The starting design was a 68-residue helical minibinder directed at a proline-rich protein from Oxalobacteraceae, of which the sequence given here may be a single domain.

Target sequence: MNTSIYDKTAKGREEIATRKFQLASRLRALLVLVDGHRPEEELLRNVAGLGLTESALQELLAQGYIVLATSYASLPEPEPEPAPEAAPPIPQPSDQVRQFQSVYDFYNKTIKSTMGLRGFTLQLKVEKAGSVDELRQLRDPYVEAVQKAKGRDTAALLAQQLDQLLAN

Starting binder sequence: SSLRERLRRRALQKVMERQEIEGVDEEELFYGLIFIYNRWKRGEEEVSEEDREALEEFMRGVRLAERQ

Folding the sequences together gives this model.
């Protein structure tokens, strides 16, 4: 199976967050669904019959909102070796990325499990966040929504877990 | 068509009311619900009984709109 996987660019994330580039709403909806993990065929198959086609993805690519994340037909690329680490405790980019992924995954999983479709607006805000600081801003509305859906005890438990992830 | 668009919006508004969804771009919600439904039908996603009923009602409205 030969399928391309796309990820959002910085321009794509900025457009989702701000509408700075005024992307047409149909294309913006498709852009939201590009997450860096799905083959193009799977993405398009799951929106088939709605007027979103390969040409819409090509338009996002051409305008710089997405890039090819991997290609299963591509050979491995050579990479320069990073310099050896001298170990002062300076946060590395992988630590910040790892923290972002941990908080993102926590939100994504627990919004789904506690709220289902009722949490759709909050889940979109999580998807539109581009940094741990932006995810941190969602903490209080998240805890309030969990409390409404599942009660105070569940909200307190999940808030404690979220706070541990946000503390680094 | 205009009728198709009105029927799609009505299906979406019913889901928004049923699931108390507010403050969202309607087109993002529309395609997101289709995405969730298709993943559920392929066994790639689990949904609650309440969400299943909402998604089935939504898709009935979408299919009605597509016949216009």
């Amino acid at each position: 199976m030969n399928t391309s996987i796309y990820d959002k660019t910085a321009k794509g994330r900025e457009e989702i967050a701000t509408r700075k580039f005024q992307l047409a709403s149909r294309l913006r909806a498709l852009l939201v669904l590009v997450d860096g993990h799905r083959p193009e065929e799977e993405l398009l198959r799951n929106v088939a019959g709605l007027g979103l086609t390969e040409s819409a993805l090509q338009e996002l690519l051409a305008q710089g909102y997405i890039v090819l994340a991997t290609s299963y037909a591509s050979l491995p690329e050579p990479e320069p070796e990073p310099a050896p680490e001298a170990a002062p405790p300076i946060p590395q980019p992988s630590d910040q990325v790892r923290q972002f992924q941990s908080v993102y995954d926590f939100y994504n999983k627990t919004i789904k499990s506690t709220m289902g479709l009722r949490g759709f607006t909050l889940q979109l805000k999580v998807e539109k966040a581009g940094s741990v600081d932006e995810l941190r801003q969602l903490r209080d509305p998240y805890v309030e929504a969990v409390q409404k859906a599942k009660g105070r005890d569940t909200a307190a438990l999940l808030a404690q877990q979220l706070d541990q992830l946000l503390a680094n | 068509s205009s009728l198709r668009e009105r029927l799609r919006r009505r299906a979406l508004q019913k889901v928004m009311e049923r699931q108390e969804i507010e403050g969202v771009d309607e087109e993002e919600l529309f395609y997101g619900l289709i995405f969730i439904y298709n993943r559920w039908k392929r066994g790639e996603e689990e949904v609650s009984e309440e969400d299943r009923e909402a998604l089935e009602e939504f898709m009935r409205g979408v299919r009605l709109a597509e016949r216009q």

All structures and binding effects described here were inferred by computation, and none was measured.

The binder's second helix lay along a largely nonpolar surface that included target residues Ala29, Val32, Leu33 and Leu50. Side chains from all three binder helices met target Leu117, and the loop after the first helix reached target Phe120, Thr121 and Leu124. Charged pairs lay around these patches.

The first trial, L29F, altered binder Leu29, which rested against target Phe120 from the second helix. The variant ranked worse than the starting design and was set aside. Phenylalanine still met Phe120, but binder Glu20 lost its salt bridge to target Arg118 as Gln19 and Ile21 of the binder engaged that arginine. The larger ring may have disturbed the neighboring loop.

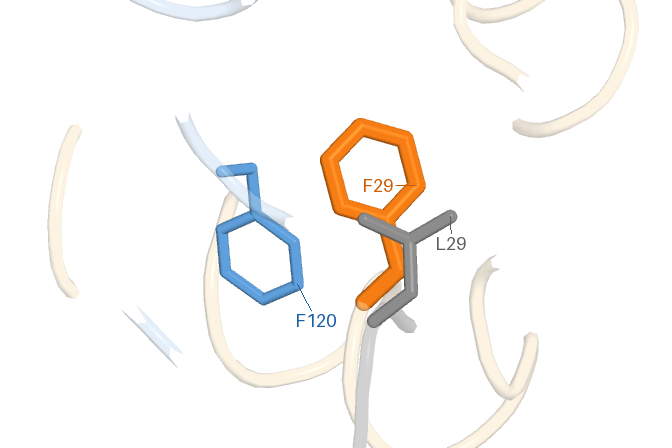
L29F beside target Phe120, with the old side chain in gray, the new one in orange and the target in blue. The close-ups each come from a single predicted structure, whose polar contacts are dashed; the text counts only contacts that most of the models share.

Q19F replaced Gln19 in the binder's first helix, a neighbor of target Leu117. The substitution was predicted to be beneficial, and this design became the current lead. Phe19 touched both Leu117 and Arg118 of the target, and binder Arg18 gained a backbone hydrogen bond to Arg118. An aromatic ring probably covered the leucine and the arginine's hydrocarbon stem better than a polar amide did.

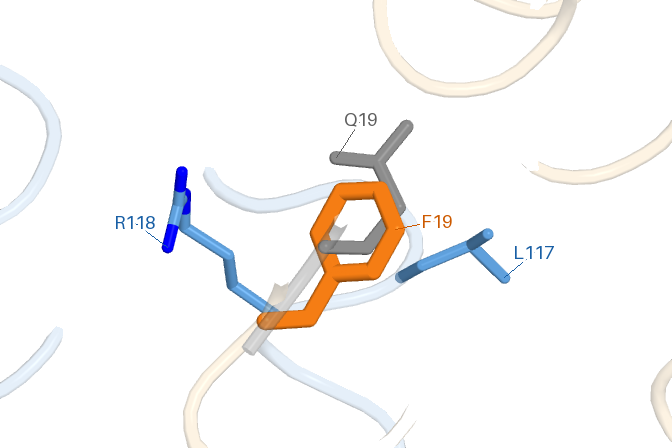
Q19F with target Leu117 and Arg118.

In the second helix, E28I changed binder Glu28, which formed salt bridges with target Arg28 and Lys128 and touched Val32. The ranking hardly moved, so the current lead stayed. Isoleucine contacted target Val32 and Phe120, and the added nonpolar contact may have roughly offset the lost charge pairs.

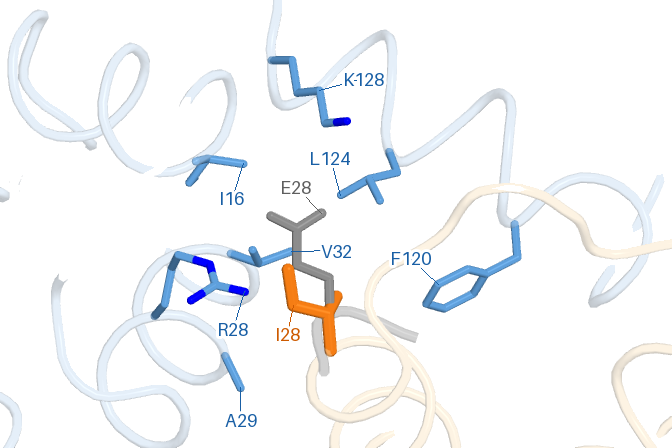
E28I among target Arg28, Val32, Phe120 and Lys128.

F19D put aspartate in place of the binder ring lying against target Leu117 and Arg118. The calculation strongly disfavored it. No reliable bound arrangement emerged, so there were no contacts to interpret, although a short, charged side chain would be expected to cover a leucine poorly.

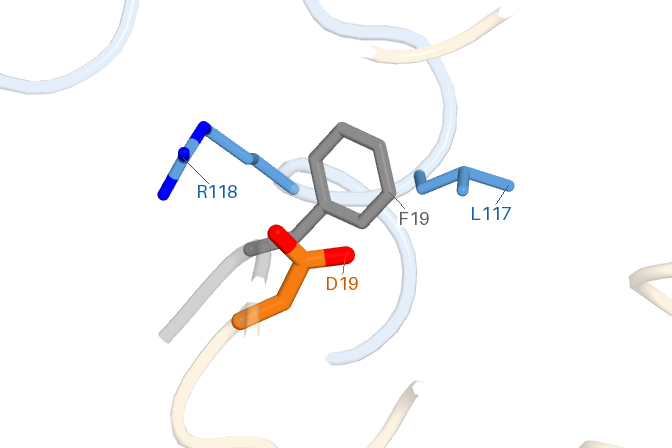
F19D with target Leu117 and Arg118.

Binder Val24, a loop residue touching target Thr121 and Leu124, was changed by V24Y. This variant ranked far worse than the current lead. Tyrosine kept Leu124 and exchanged Thr121 for Phe120, while binder Glu20 lost its salt bridge to target Lys148. The loop may have been unable to house so large a ring without shifting.

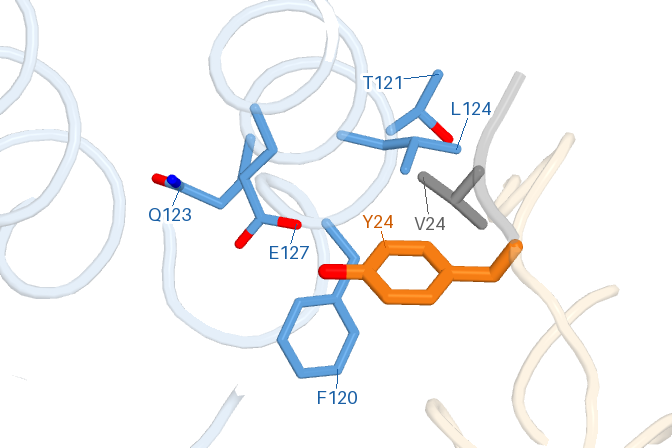
V24Y near target Phe120, Thr121 and Leu124.

Y31V shortened binder Tyr31, which faced target Ala29 and Leu50 from the second helix. The modelled interface improved, and the substitution was carried forward with Q19F. Valine retained both partners, while binder Phe30 reached target Leu50 and binder Asp51 reached target Gly116. A compact side chain plausibly let the binder settle more closely.

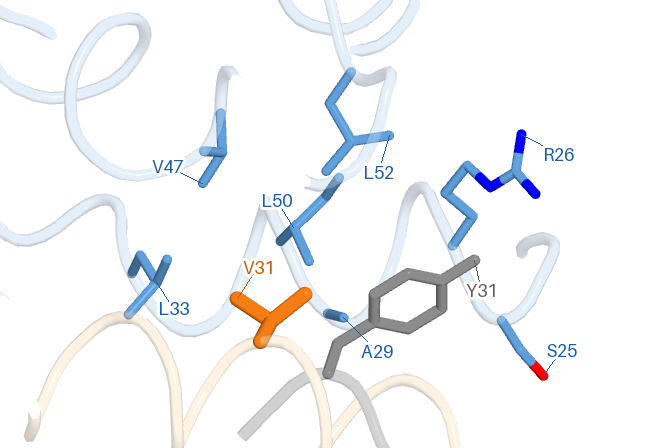
Y31V and the target surface around Ala29 and Leu50.

F19W enlarged the binder's Phe19, the ring in contact with target Leu117 and Arg118. It was predicted to be strongly deleterious. Tryptophan kept only Arg118, and backbone hydrogen bonds to target Arg118 and Thr121 disappeared. The position appeared to need a ring of the proper size, since aromatic character alone did not suffice.

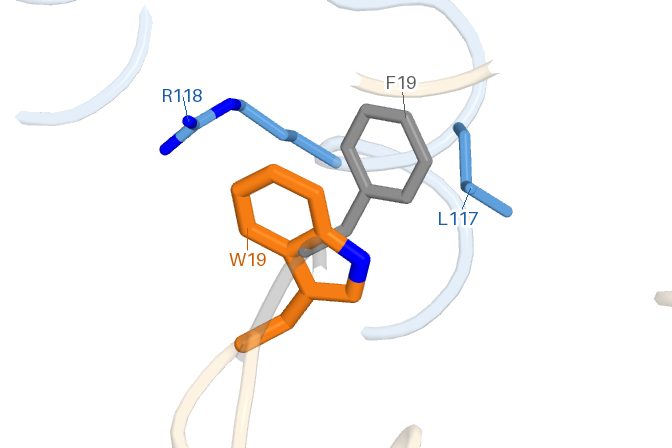
F19W beside target Leu117 and Arg118.

E28I was then tried in the design containing Val31, where binder Glu28 paired with target Arg28 and Lys128 and touched Ala29 and Leu124. The calculation favored it, and it joined Q19F/Y31V in the current lead. Isoleucine spanned target Ala29, Val32, Phe120 and Leu124, and binder Val24 regained contact with Phe120. This broader nonpolar contact, perhaps permitted by the smaller residue one helical turn away, may have outweighed the salt bridges. A substitution that was neutral in one background could thus help in another.

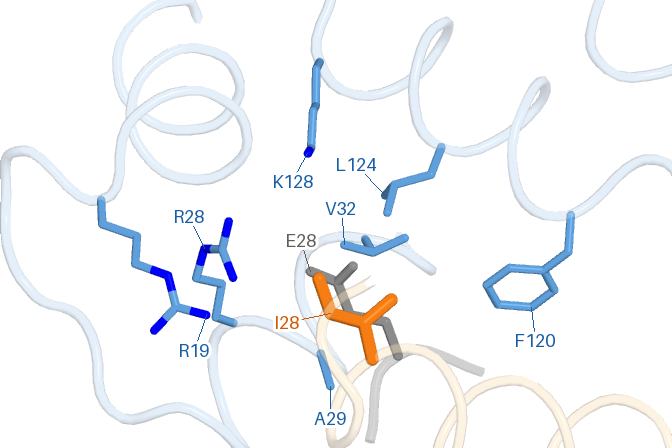
E28I among target Arg28, Ala29, Val32, Phe120, Leu124 and Lys128.

R42T replaced binder Arg42, late in the second helix, which hydrogen-bonded to target Asn46 and the backbone of Arg45 while lying near that arginine's positive charge. The predicted effect was neutral, and the substitution was not kept. Threonine only grazed Asn46, so relief of repulsion may have balanced the lost bonds.

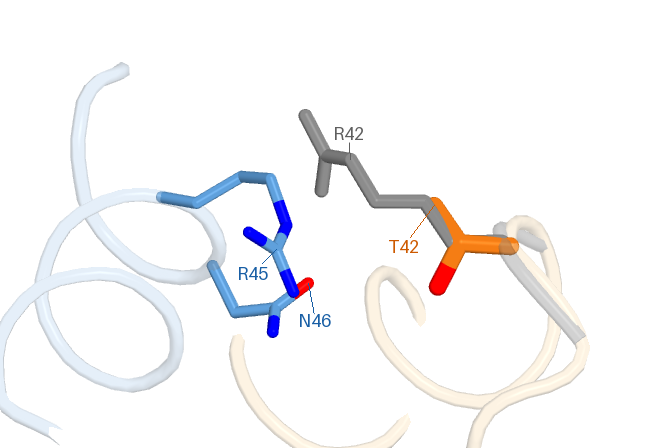
R42T with target Arg45 and Asn46.

E44K reversed the charge of binder Glu44, a loop residue that sat near target Glu42, paired with Arg45 and hydrogen-bonded to Asn46. The variant ranked about level with the current lead, which was retained. Lysine made only marginal contact with Glu42, suggesting that the original mix of attraction and repulsion had contributed little overall.

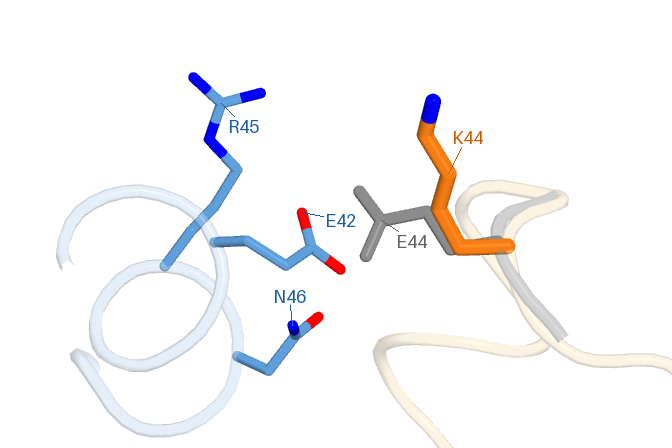
E44K near target Glu42, Arg45 and Asn46.

L29S placed a small polar residue where binder Leu29 met target Phe120. The modelled interface deteriorated sharply. Serine scarcely reached the ring, and binder Ile28 lost contact with it too. Taken with L29F, this suggested that leucine supplied enough nonpolar surface without excess bulk.

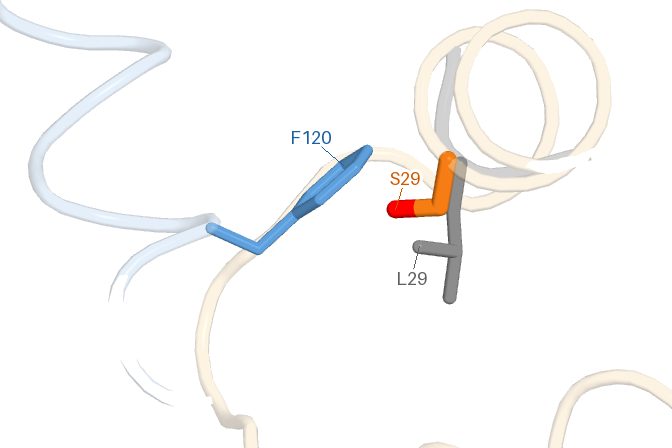
L29S beside target Phe120.

Binder Ile36, in the second helix, only brushed target Leu117 before the substitution I36R. The resulting design ranked far worse. Arginine made fuller contact with Leu117, but binder Phe35 lost target Leu43, and binder Asn38 lost its hydrogen bond to the backbone of target Asn46. A long, charged side chain in nonpolar surroundings probably unsettled the helix's seating.

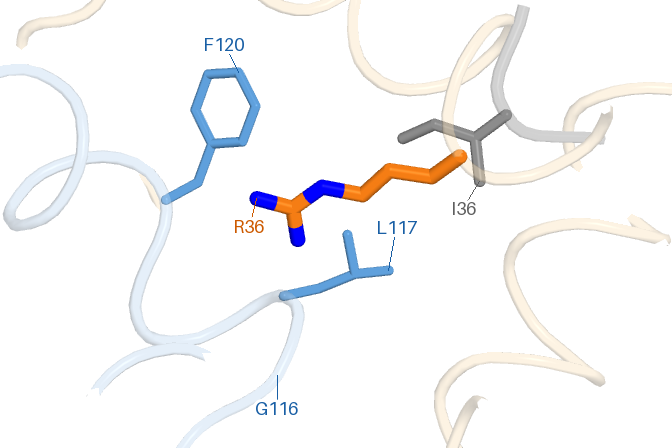
I36R with target Gly116, Leu117 and Phe120.

F35I altered binder Phe35, whose ring projected from the second helix among target Leu33, Arg38, Leu43, Asn46 and Val47. It was heavily disfavored by the calculation. Isoleucine failed to reach Arg38 and Leu43, and the distant binder Val24 lost target Thr121 and Leu124. The shorter, branched side chain apparently underfilled the site.

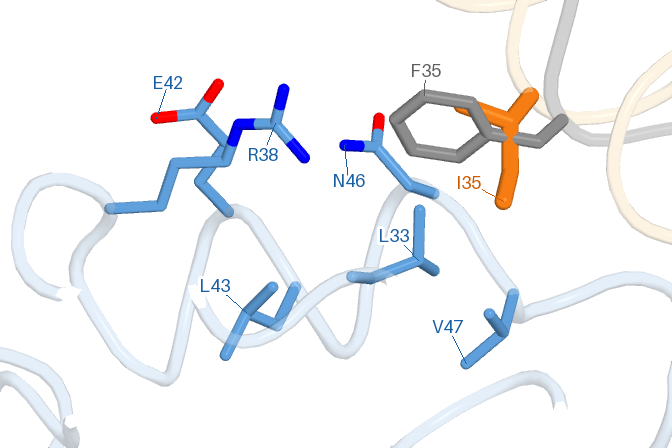
F35I among target Leu33, Arg38, Leu43, Asn46 and Val47.

F35R exchanged the same ring, with the same target neighbors, for arginine. This substitution was predicted to be deleterious. The ring's contacts vanished and the new positive charge lay close to target Arg38, so lost packing and repulsion were both likely contributors.

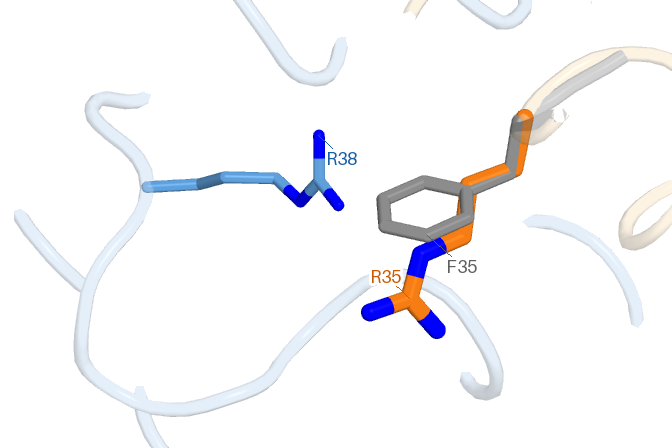
F35R near target Arg38, with the old binder laid onto the new pose.

E22K changed binder Glu22, a loop residue whose backbone hydrogen-bonded to target Thr121. The calculation showed no real preference, and glutamate stayed. Lysine preserved the bond, as would be expected of an interaction made by the main chain.

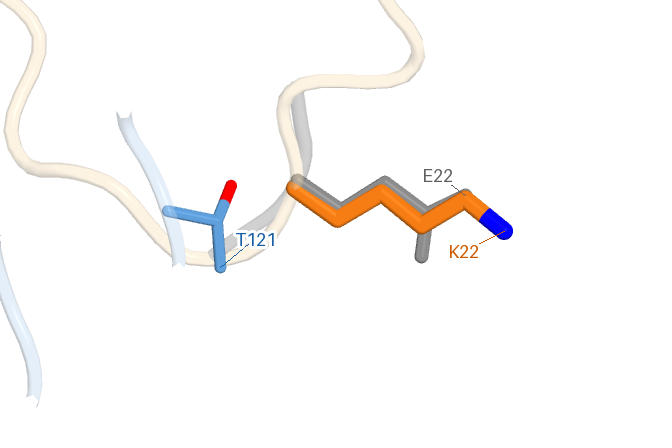
E22K beside target Thr121.

Further along that loop, D25Q removed the charge of binder Asp25, which formed salt bridges with target Arg19 and Arg28. It was predicted to be neutral and was not adopted. Glutamine leaned against Arg19 and hydrogen-bonded to Arg28, perhaps compensating for the ion pairs.

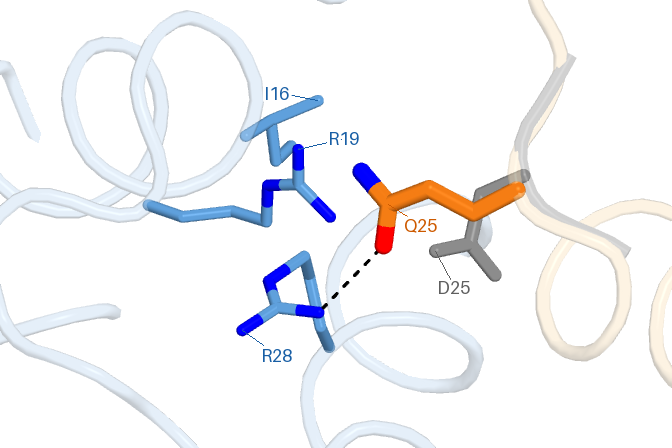
D25Q with target Arg19 and Arg28.

L33M replaced binder Leu33, a second-helix contact of target Leu117. The modelled interface was about as good as before, leaving the current lead in place. Methionine also met Leu117, consistent with one nonpolar side chain standing in for another of similar size.

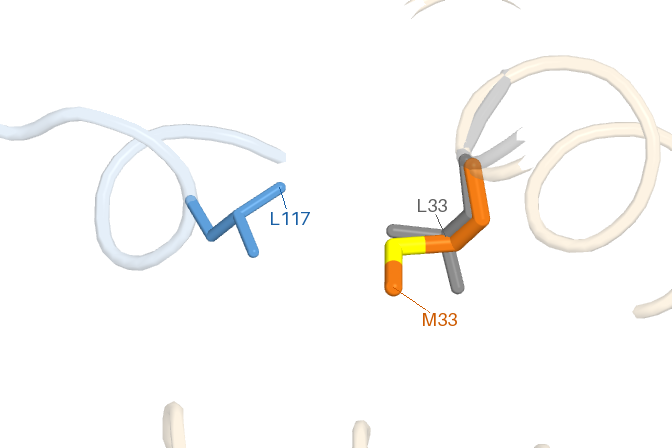
L33M beside target Leu117.

The loop residue Glu20 of the binder, salt-bridged to target Lys148, was the site of E20M. The variant ranked much the same and was not carried forward. Methionine lost the bridge and only skimmed target Thr121, implying that this charge pair had been worth little.

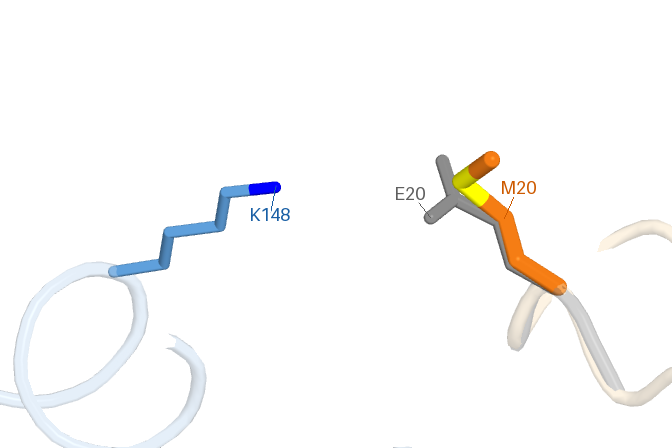
E20M with target Lys148.

F35Y added a hydroxyl to the binder ring nestled among target Leu33, Arg38, Leu43, Asn46 and Val47. The calculation neither favored nor disfavored it, and phenylalanine was retained. Tyrosine preserved all these contacts and hydrogen-bonded to target Arg38 and Glu42. Those bonds may merely have repaid the cost of removing water from the hydroxyl.

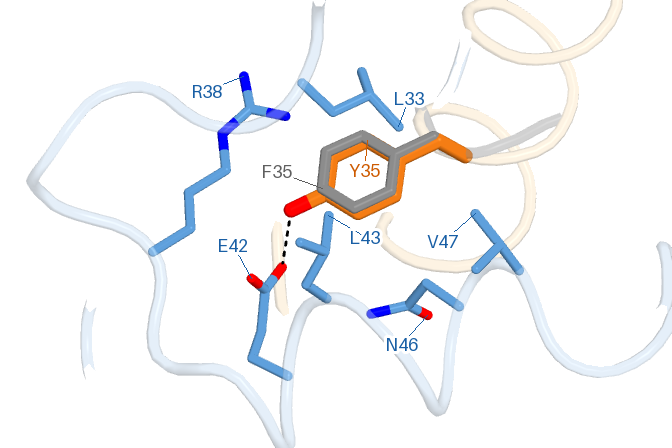
F35Y among target Leu33, Arg38, Glu42, Leu43, Asn46 and Val47.

The best design in the series was Q19F/E28I/Y31V, which ranked far better than the start and had a confidently predicted interface.

Final binder sequence: SSLRERLRRRALQKVMERFEIEGVDEEILFVGLIFIYNRWKRGEEEVSEEDREALEEFMRGVRLAERQ

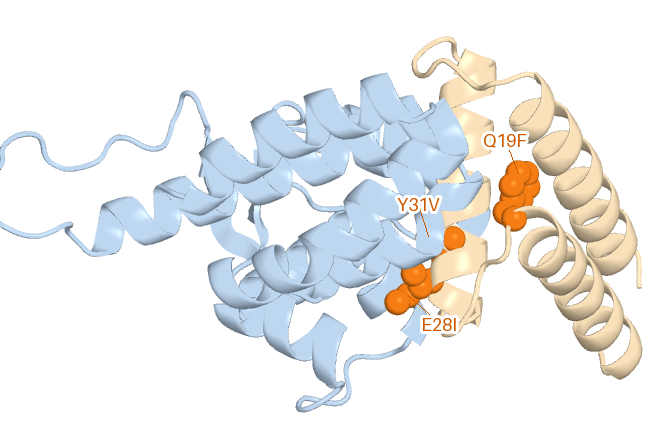
The final complex, with the target in pale blue, the binder in pale orange and the side chains that differ from the start as orange spheres.

For this target, the predictions favored nonpolar side chains closely matched in size to their sites. Binder position 19 did best with phenylalanine against target Leu117 and Arg118, and position 29 with leucine against target Phe120. A compact valine at binder position 31 suited target Ala29 and Leu50, and in its presence isoleucine at 28 was preferred for linking target Ala29 and Val32 to Phe120 and Leu124. Binder position 35 called for an aromatic ring, either phenylalanine or tyrosine.

The calculations tolerated methionine at binder position 33 and individual charge changes at 20, 22, 25, 42 and 44, without rewarding them. They argued against larger side chains at 19, 24 and 29, against serine at 29 or isoleucine at 35, and against introducing charge at 19, 35 or 36.